The target is L antigen family member 3 from Brachionus, or possibly one domain of it. The site spans a sheet of strands, its connecting loops and an adjacent helix, and the binder is an antibody Fv.

Target sequence: MNDLLTAQLTIPFSCQKHAKIVYETLRVDQEPRKNLIKREISLNPSSVTVAWWAKESRILRVSVQSIIDHIHSILTTIHQFE

Starting design: VH: EVQLQESGPGLVKPSETLSLTCTVSGDPLSLNFLNWIRQPPGRALEWMGYIDHNGYPVYSLSLRSRITISRDTSKNQYSLRLSSVTAADTAMYYCALKDLSGEPRIYWGQGTTVTVSS VL: DIVLTQSPSSLSASVGDRVTITCRASESVSDSISDYLHWFQQKPGKAPKLLIYLADWLQSGVPSRFSGSGSGTDFTLTISSLQPEDFATYYCQQTYSTPYTFGQGTKLEIK

This is the structural model for those sequences.
Amino acid sequence: MNDLLTAQLTIPFSCQKHAKIVYETLRVDQEPRKNLIKREISLNPSSVTVAWWAKESRILRVSVQSIIDHIHSILTTIHQFE
Amino acid sequence: EVQLQESGPGLVKPSETLSLTCTVSGDPLSLNFLNWIRQPPGRALEWMGYIDHNGYPVYSLSLRSRITISRDTSKNQYSLRLSSVTAADTAMYYCALKDLSGEPRIYWGQGTTVTVSS
Amino acid sequence: DIVLTQSPSSLSASVGDRVTITCRASESVSDSISDYLHWFQQKPGKAPKLLIYLADWLQSGVPSRFSGSGSGTDFTLTISSLQPEDFATYYCQQTYSTPYTFGQGTKLEIK
Repeated sequence: MNDLLTAQLTIPFSCQKHAKIVYETLRVDQEPRKNLIKREISLNPSSVTVAWWAKESRILRVSVQSIIDHIHSILTTIHQFE
Repeated sequence: EVQLQESGPGLVKPSETLSLTCTVSGDPLSLNFLNWIRQPPGRALEWMGYIDHNGYPVYSLSLRSRITISRDTSKNQYSLRLSSVTAADTAMYYCALKDLSGEPRIYWGQGTTVTVSS
Repeated sequence: DIVLTQSPSSLSASVGDRVTITCRASESVSDSISDYLHWFQQKPGKAPKLLIYLADWLQSGVPSRFSGSGSGTDFTLTISSLQPEDFATYYCQQTYSTPYTFGQGTKLEIK
């Protein structure tokens, strides 16, 4: 009845600075569709954790893919300037 | 079925170190955060910090200079150490396991009272 | 630190009443998808119990008379028809940023 679809992602980083950059960048926000999907982003000393809960599989897949693409872009930018 | 139990001395002298253990039984899932939360008598809950599933702690800023949270996965035990205690540290202390692997759940221990007194 | 201020601090009500408790944050606790504001119930001598997570999602096993709403800085917990077992202290908590913080609590008493 109340079957939530879930996903989890933990991204380890070599240093706290990189973890914090990714964390802060992922949290920049505008209008959400909060009634169908929720997520929780947590910053730890050398990792970022994302957990999702969704009522529909399509919106879950879109949200997960969006974060993965965004992380890839952020990491590519970090590596260009190091 | 996850269950938590706090243990440790109920009385600690001022300036000494408060040391508590949280024993977890059952099999918590892969994404979890073990929190320490305290509640002074008749007052609000105060989050002290957590340790994540990879063993990395995060602490309250007000306590950061005095607190250590650690994990012993071989014994399913977590520890809280709070140094240089004063009467202000008198409280009920809870461990709480936040499990985010499925629907969010928080498993709480019963709590243990610690009094800081001469 | 993000300060959470609950209103009222205490409340007397009768079985069957509709009860509303508010939680105001000193700064936004929301990102693009989620509101990092949770509601707990605590009875005397017991550990807190999660009722509502991420502002408006009801924890499994919690009666549907409980509901949550709000975003940003202003949040509300509503009990649509108070039952005898609902007399307790209620806390909001934010997990938007560390240190995580709780409101001061709202004590709900039987009239």

Residues are numbered sequentially along each chain. All structures and outcomes here come from computer modelling, and none from experiment.

At the start, the heavy chain lies across target Q8, N44, A51 and W53, with heavy-chain K98 paired to target E40. The light chain follows target I37 to I41 and sets acidic side chains against target K34, K38 and R39.

Carrying heavy-chain L100Y and light-chain Y36F/Y53K, the binder is predicted to bind worse than the starting design. The new tyrosine and lysine both reach target E40, through a hydrogen bond and a salt bridge. Light-chain F36, however, lacks the hydroxyl that bonded to the backbone of target I41. That loss may outweigh the gains, though the mutations cannot be judged separately.

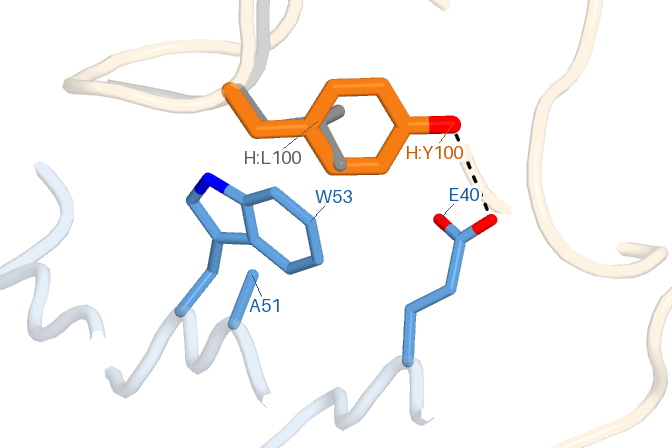
Heavy-chain L100Y beside target E40, A51 and W53, with the old side chain gray, the new one orange and the target's residues blue. Dashes in these pictures mark polar contacts in a single prediction; a bond that most other predictions lack is treated as absent in the text.

On this prediction, light-chain D31K/L54S would make binding weaker. Light-chain D31 forms a salt bridge with target R39, whereas lysine loses it and brings positive charge up against target R27. The smaller light-chain S54 keeps its backbone bond to target K38 but no longer reaches target W53.

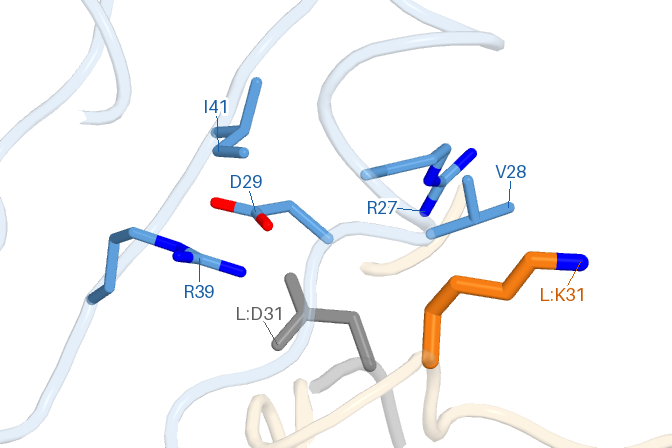
Light-chain D31K with target R27, D29 and R39.

Predicted binding with light-chain I33V holds about level. Valine covers target I37, K38 and R39 as isoleucine does, so the extra carbon appears dispensable. The starting sequence remains the working design.

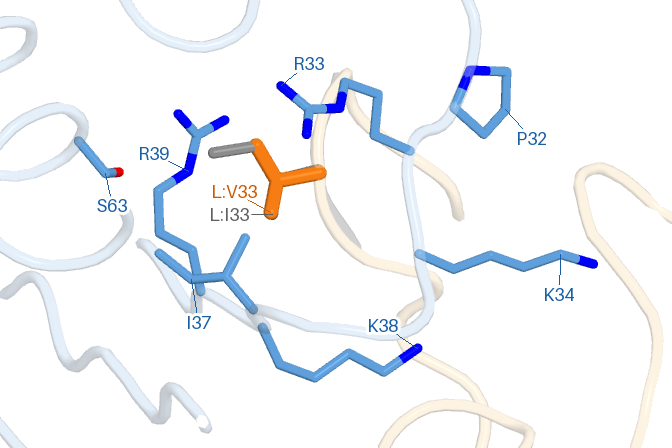
Light-chain I33V with target I37, K38 and R39.

Carrying heavy-chain P57I/E103P and light-chain I33V, the binder is expected to bind better, and this variant becomes the working design. Both heavy-chain positions only graze the target before and after, and light-chain V33 keeps just target R39 from its earlier contacts. Elsewhere, heavy-chain F33 settles against target S42, and heavy-chain Y56 against target N44 and S47. Since I33V alone is neutral, the heavy-chain changes may help by reshaping their loops.

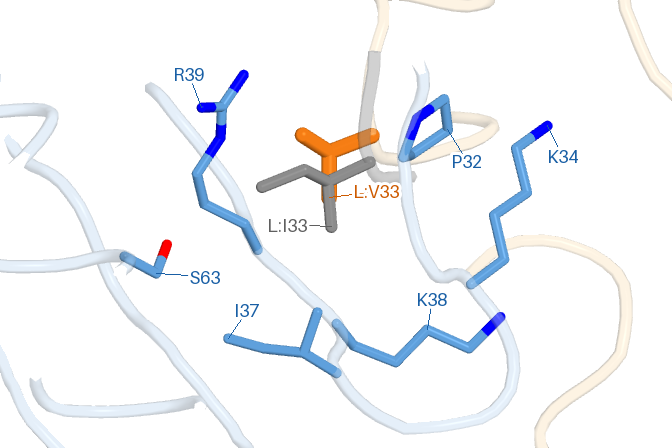
Light-chain I33V in the combined variant, with target I37, K38 and R39.

On this prediction, light-chain D31S/Y53F/S60N would make binding much weaker. The complex cannot be modelled reliably, so only the old contacts offer clues. In the working design, light-chain D31 bridges target R27 and R39, and light-chain Y53 hydrogen-bonds to target E40. The variant removes both the charge and the hydroxyl involved, while light-chain S60 is peripheral.

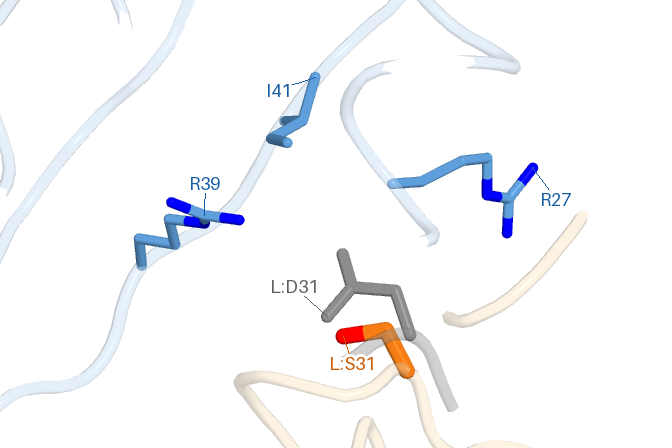
Light-chain D31S with target R27, R39 and I41.

Computed binding with heavy-chain D99N improves, and the mutation is carried forward. Neither residue has a lasting contact with the target, so the interface does not explain the gain. Removing a charge may affect how the CDR-H3 loop sits.

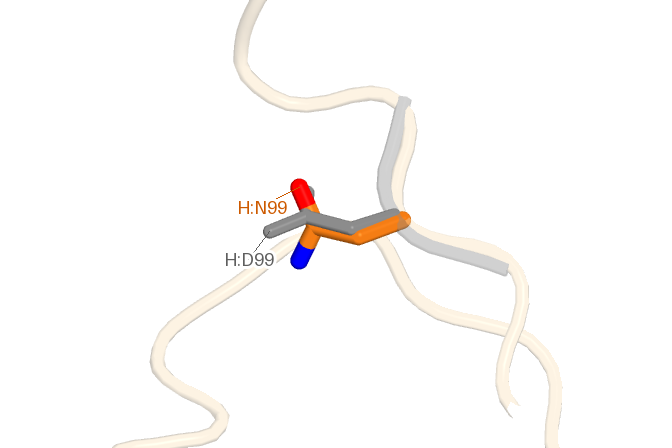
Heavy-chain D99N, with no target residue close enough to be drawn.

Carrying heavy-chain N54Q and light-chain D35E, the binder is predicted to bind better, and both mutations join the working design. Heavy-chain Q54 only brushes target T10 and S47, and light-chain E35 gives up the aspartate's salt bridge to target K34. Nearby, light-chain S32 gains hydrogen bonds to the backbone of target R27, which may more than repay that loss.

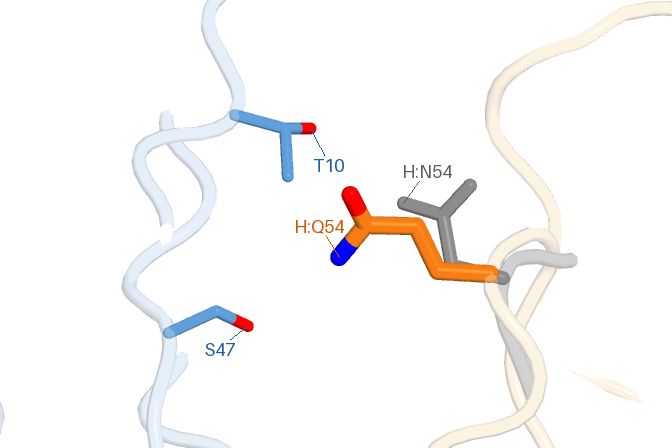
Heavy-chain N54Q with target T10 and S47.

On this prediction, light-chain L54E/Y96K would make binding far weaker. No dependable arrangement of the complex emerges. Light-chain L54 normally rests against target K38, and light-chain Y96 against target R27. Glutamate could face repulsion from nearby target E40, and lysine from target R27.

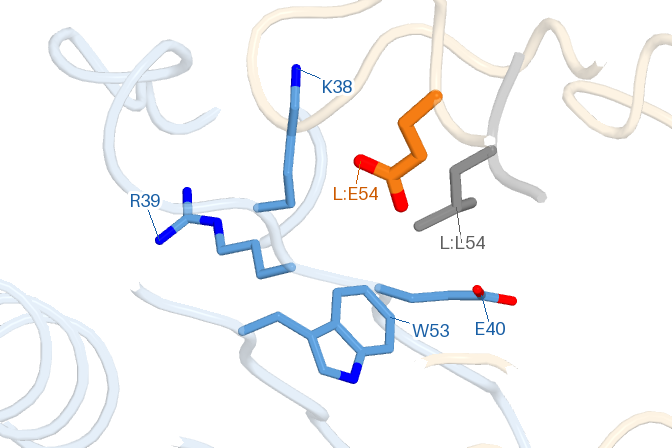
Light-chain L54E with target K38, E40 and W53.

Modelled binding with heavy-chain H53Y/S101Q worsens sharply. The tyrosine gains a hydrogen bond to target T10, which histidine only skims. The glutamine, however, loses the backbone hydrogen bond that heavy-chain S101 makes with target Q8, and heavy-chain L31 leaves target T49. The larger residues may unseat this side of the interface.

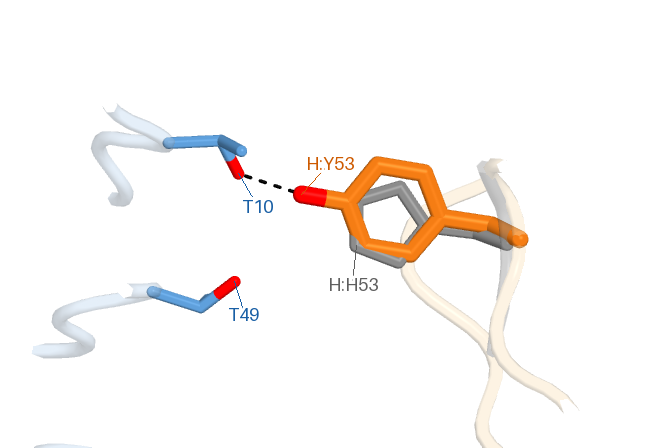
Heavy-chain H53Y with target T10 and T49.

Carrying light-chain S32T/Y36F, the binder is expected to bind much worse. Threonine keeps the hydrogen bond to the backbone of target D29 but loses those to target R27, and phenylalanine again cannot bond to target I41. Across the interface, heavy-chain Y50 and D52 both release target N44, suggesting a wider shift.

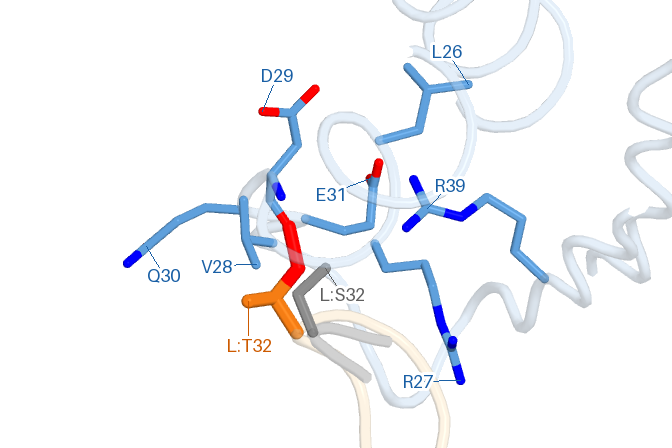
Light-chain S32T with target R27, V28, D29 and Q30.

On this prediction, heavy-chain N99S/R105Q with light-chain W57E would weaken binding greatly. The heavy-chain positions stay clear of the target. Light-chain W57 covers target L4, K38 and W53, while glutamate retains only K38. Losing that broad nonpolar surface is a plausible cause, although heavy-chain position 99 has already shown that indirect effects matter.

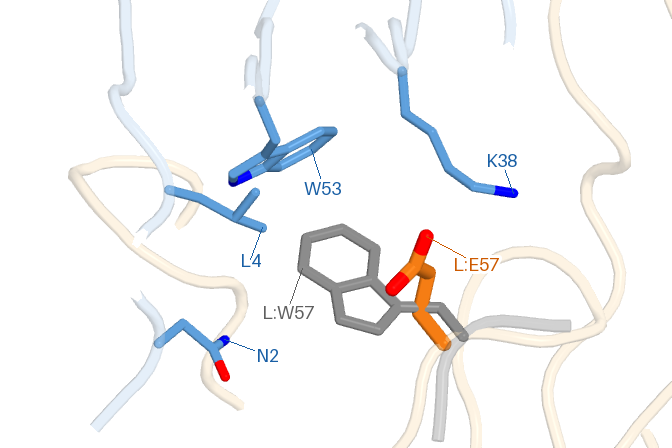
Light-chain W57E with target L4, K38 and W53.

Predicted binding with heavy-chain I57V and light-chain Y36Q falls steeply. Valine, like isoleucine, lies at the fringe of target P45. Glutamine is polar but reproduces neither the tyrosine's fit against target E40 nor its bond to target I41. The salt bridge from light-chain D31 to target R39 also disappears.

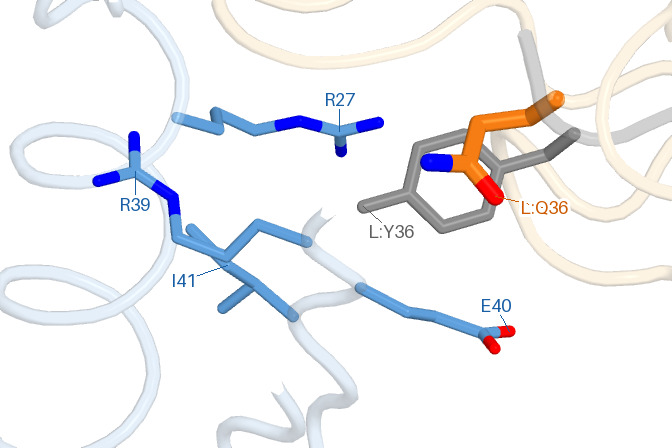
Light-chain Y36Q with target R39, E40 and I41.

Carrying light-chain S32Y, the binder is predicted to bind worse. Tyrosine touches target V28 and Q30 but loses serine's hydrogen bonds to the backbone of target R27 and D29. This single change suggests that a small hydroxyl tucked against the main chain is worth more here than added surface.

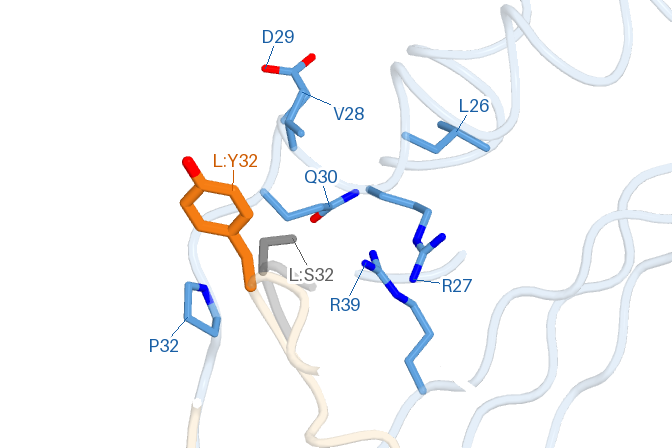
Light-chain S32Y with target R27, V28, D29 and Q30.

On this prediction, heavy-chain L31F/Y56I with light-chain Y96H would leave binding much weaker. Heavy-chain F31 keeps the leucine's contacts and adds target L9, and light-chain H96 still engages target Y23 and R27. The clearest loss is at heavy-chain I56, which retains target N44 and P45 but gives up S47 and the hydrogen bond to S46.

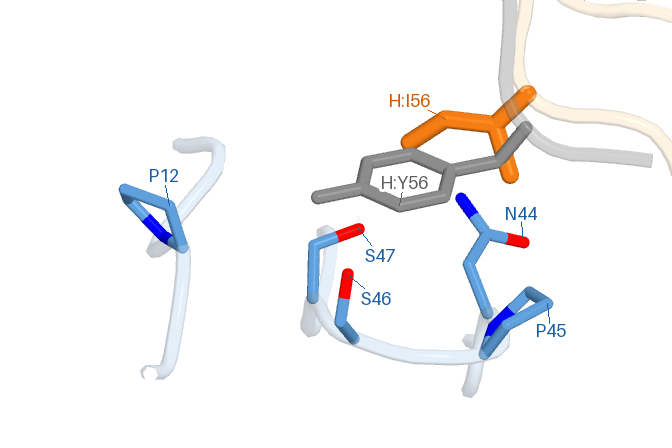
Heavy-chain Y56I with target N44, P45, S46 and S47.

Computed binding with heavy-chain Y56H worsens. Tyrosine spans the target loop from N44 to S47 and hydrogen-bonds to S46, whereas histidine keeps only N44. A shorter aromatic side chain appears insufficient.

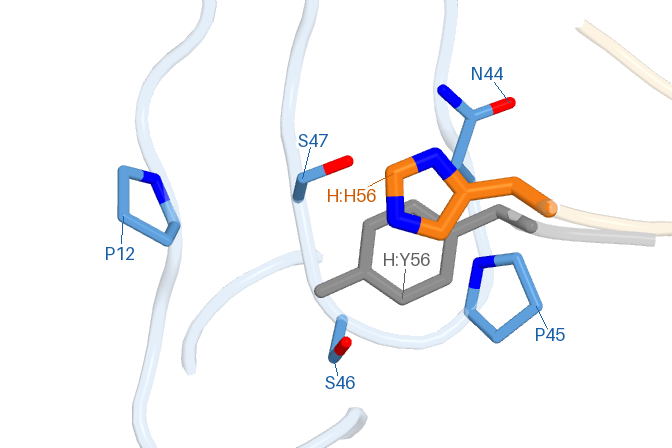
Heavy-chain Y56H with target N44, P45, S46 and S47.

Carrying heavy-chain G102W and light-chain Y36Q, the binder is expected to bind far worse. Tryptophan preserves the glycine's backbone bond to target W53 without adding contacts. Light-chain Q36 again loses its hold on target E40 and I41, and light-chain D31 again parts from target R39. The repetition points toward Y36Q, though it is not tested alone.

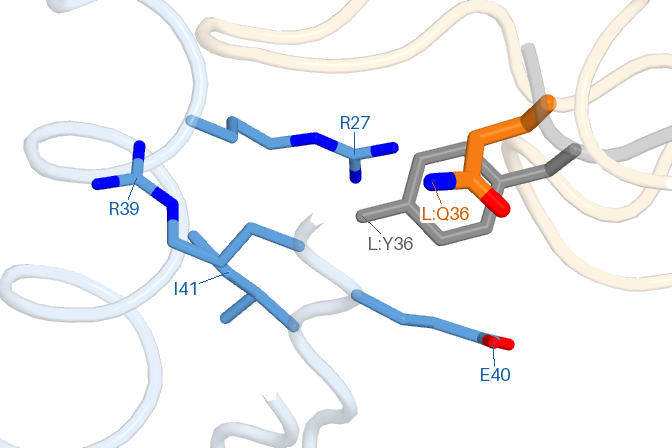
Light-chain Y36Q in the variant with heavy-chain G102W, with target R39, E40 and I41.

On this prediction, heavy-chain L31H with light-chain L54Y would make binding much weaker. Histidine gains a hydrogen bond to target Q8 but leaves target T49. Light-chain Y54 adds contact with target W53 and a hydrogen bond to target E40. Meanwhile, heavy-chain Y50 and Y56 lose their bonds to target N44 and S46, so the local gains may come at the expense of the overall fit.

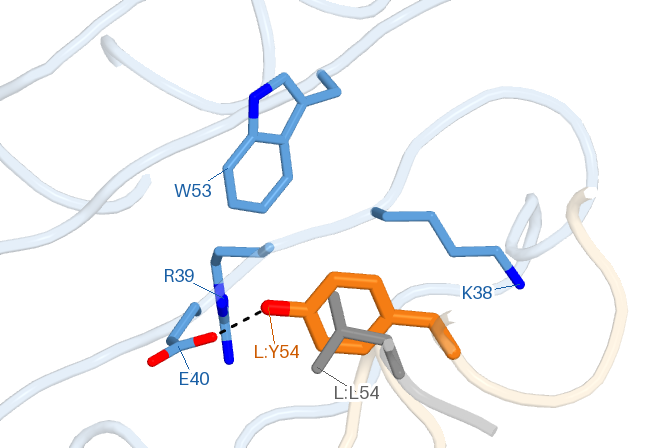
Light-chain L54Y with target K38, E40 and W53.

Modelled binding with heavy-chain Y56V/G102H and light-chain S32R worsens markedly. Heavy-chain V56 falls short of target S46 and S47, and heavy-chain H102 trades the bond to target W53 for contacts around target L4. Light-chain R32 makes new backbone bonds but loses those that serine's hydroxyl makes to target R27 and D29. Any of these changes could contribute.

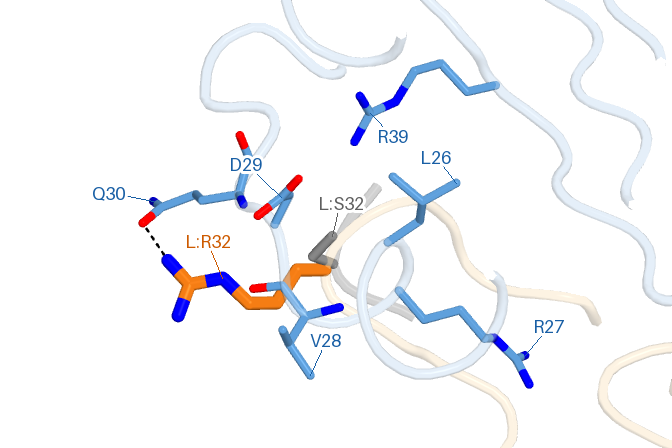
Light-chain S32R with target R27, V28, D29 and Q30.

The best design overall carries heavy-chain N54Q/P57I/D99N/E103P and light-chain I33V/D35E. It is predicted to bind far better than the start, with a confidently modelled interface.

Final design: VH: EVQLQESGPGLVKPSETLSLTCTVSGDPLSLNFLNWIRQPPGRALEWMGYIDHQGYIVYSLSLRSRITISRDTSKNQYSLRLSSVTAADTAMYYCALKNLSGPPRIYWGQGTTVTVSS VL: DIVLTQSPSSLSASVGDRVTITCRASESVSDSVSEYLHWFQQKPGKAPKLLIYLADWLQSGVPSRFSGSGSGTDFTLTISSLQPEDFATYYCQQTYSTPYTFGQGTKLEIK

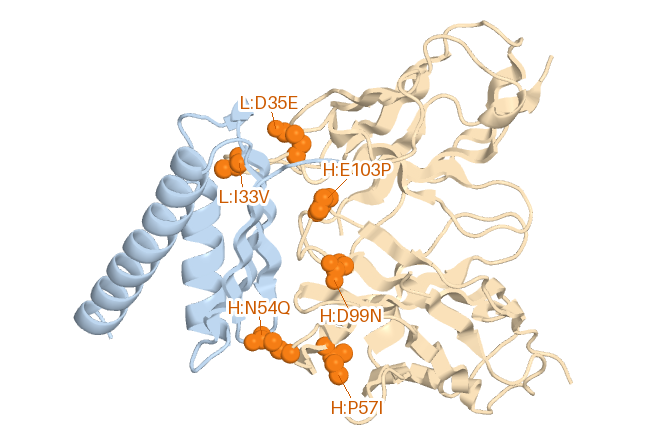
The whole final complex, with the target pale blue, the binder pale orange and the side chains that differ from the start as orange spheres.

The predictions favor a binder that meets this target's exposed backbone with well-placed hydroxyls: a small serine at light-chain 32 for target R27 and D29, and a tyrosine at light-chain 36 for target I41. They also favor a tyrosine at heavy-chain 56 along the target's N44–S47 loop, beside heavy-chain Y50 and D52, which bond to target N44. Single mutations support light-chain S32 and heavy-chain Y56, while the other preferences rest on combined variants and modelled contacts.

Charges are complementary in the favored design, with light-chain D31 facing target R27 and R39, light-chain D56 facing target K38, and heavy-chain K98 facing target E40 alongside the hydroxyl of light-chain Y53. Heavy-chain L100 and P104 and light-chain W57 give nonpolar cover to target W53. The small heavy-chain S101 and G102 bond through their backbones to target Q8 and W53, and leucines suit heavy-chain 31 and light-chain 54.

The predictions disfavor removing those tyrosine hydroxyls, putting lysine near target R27, replacing light-chain W57 with an acid, and enlarging the small loop residues, even when new contacts appear. The improving variants mostly alter positions at the margin of the interface or away from it, and leave these central side chains in place.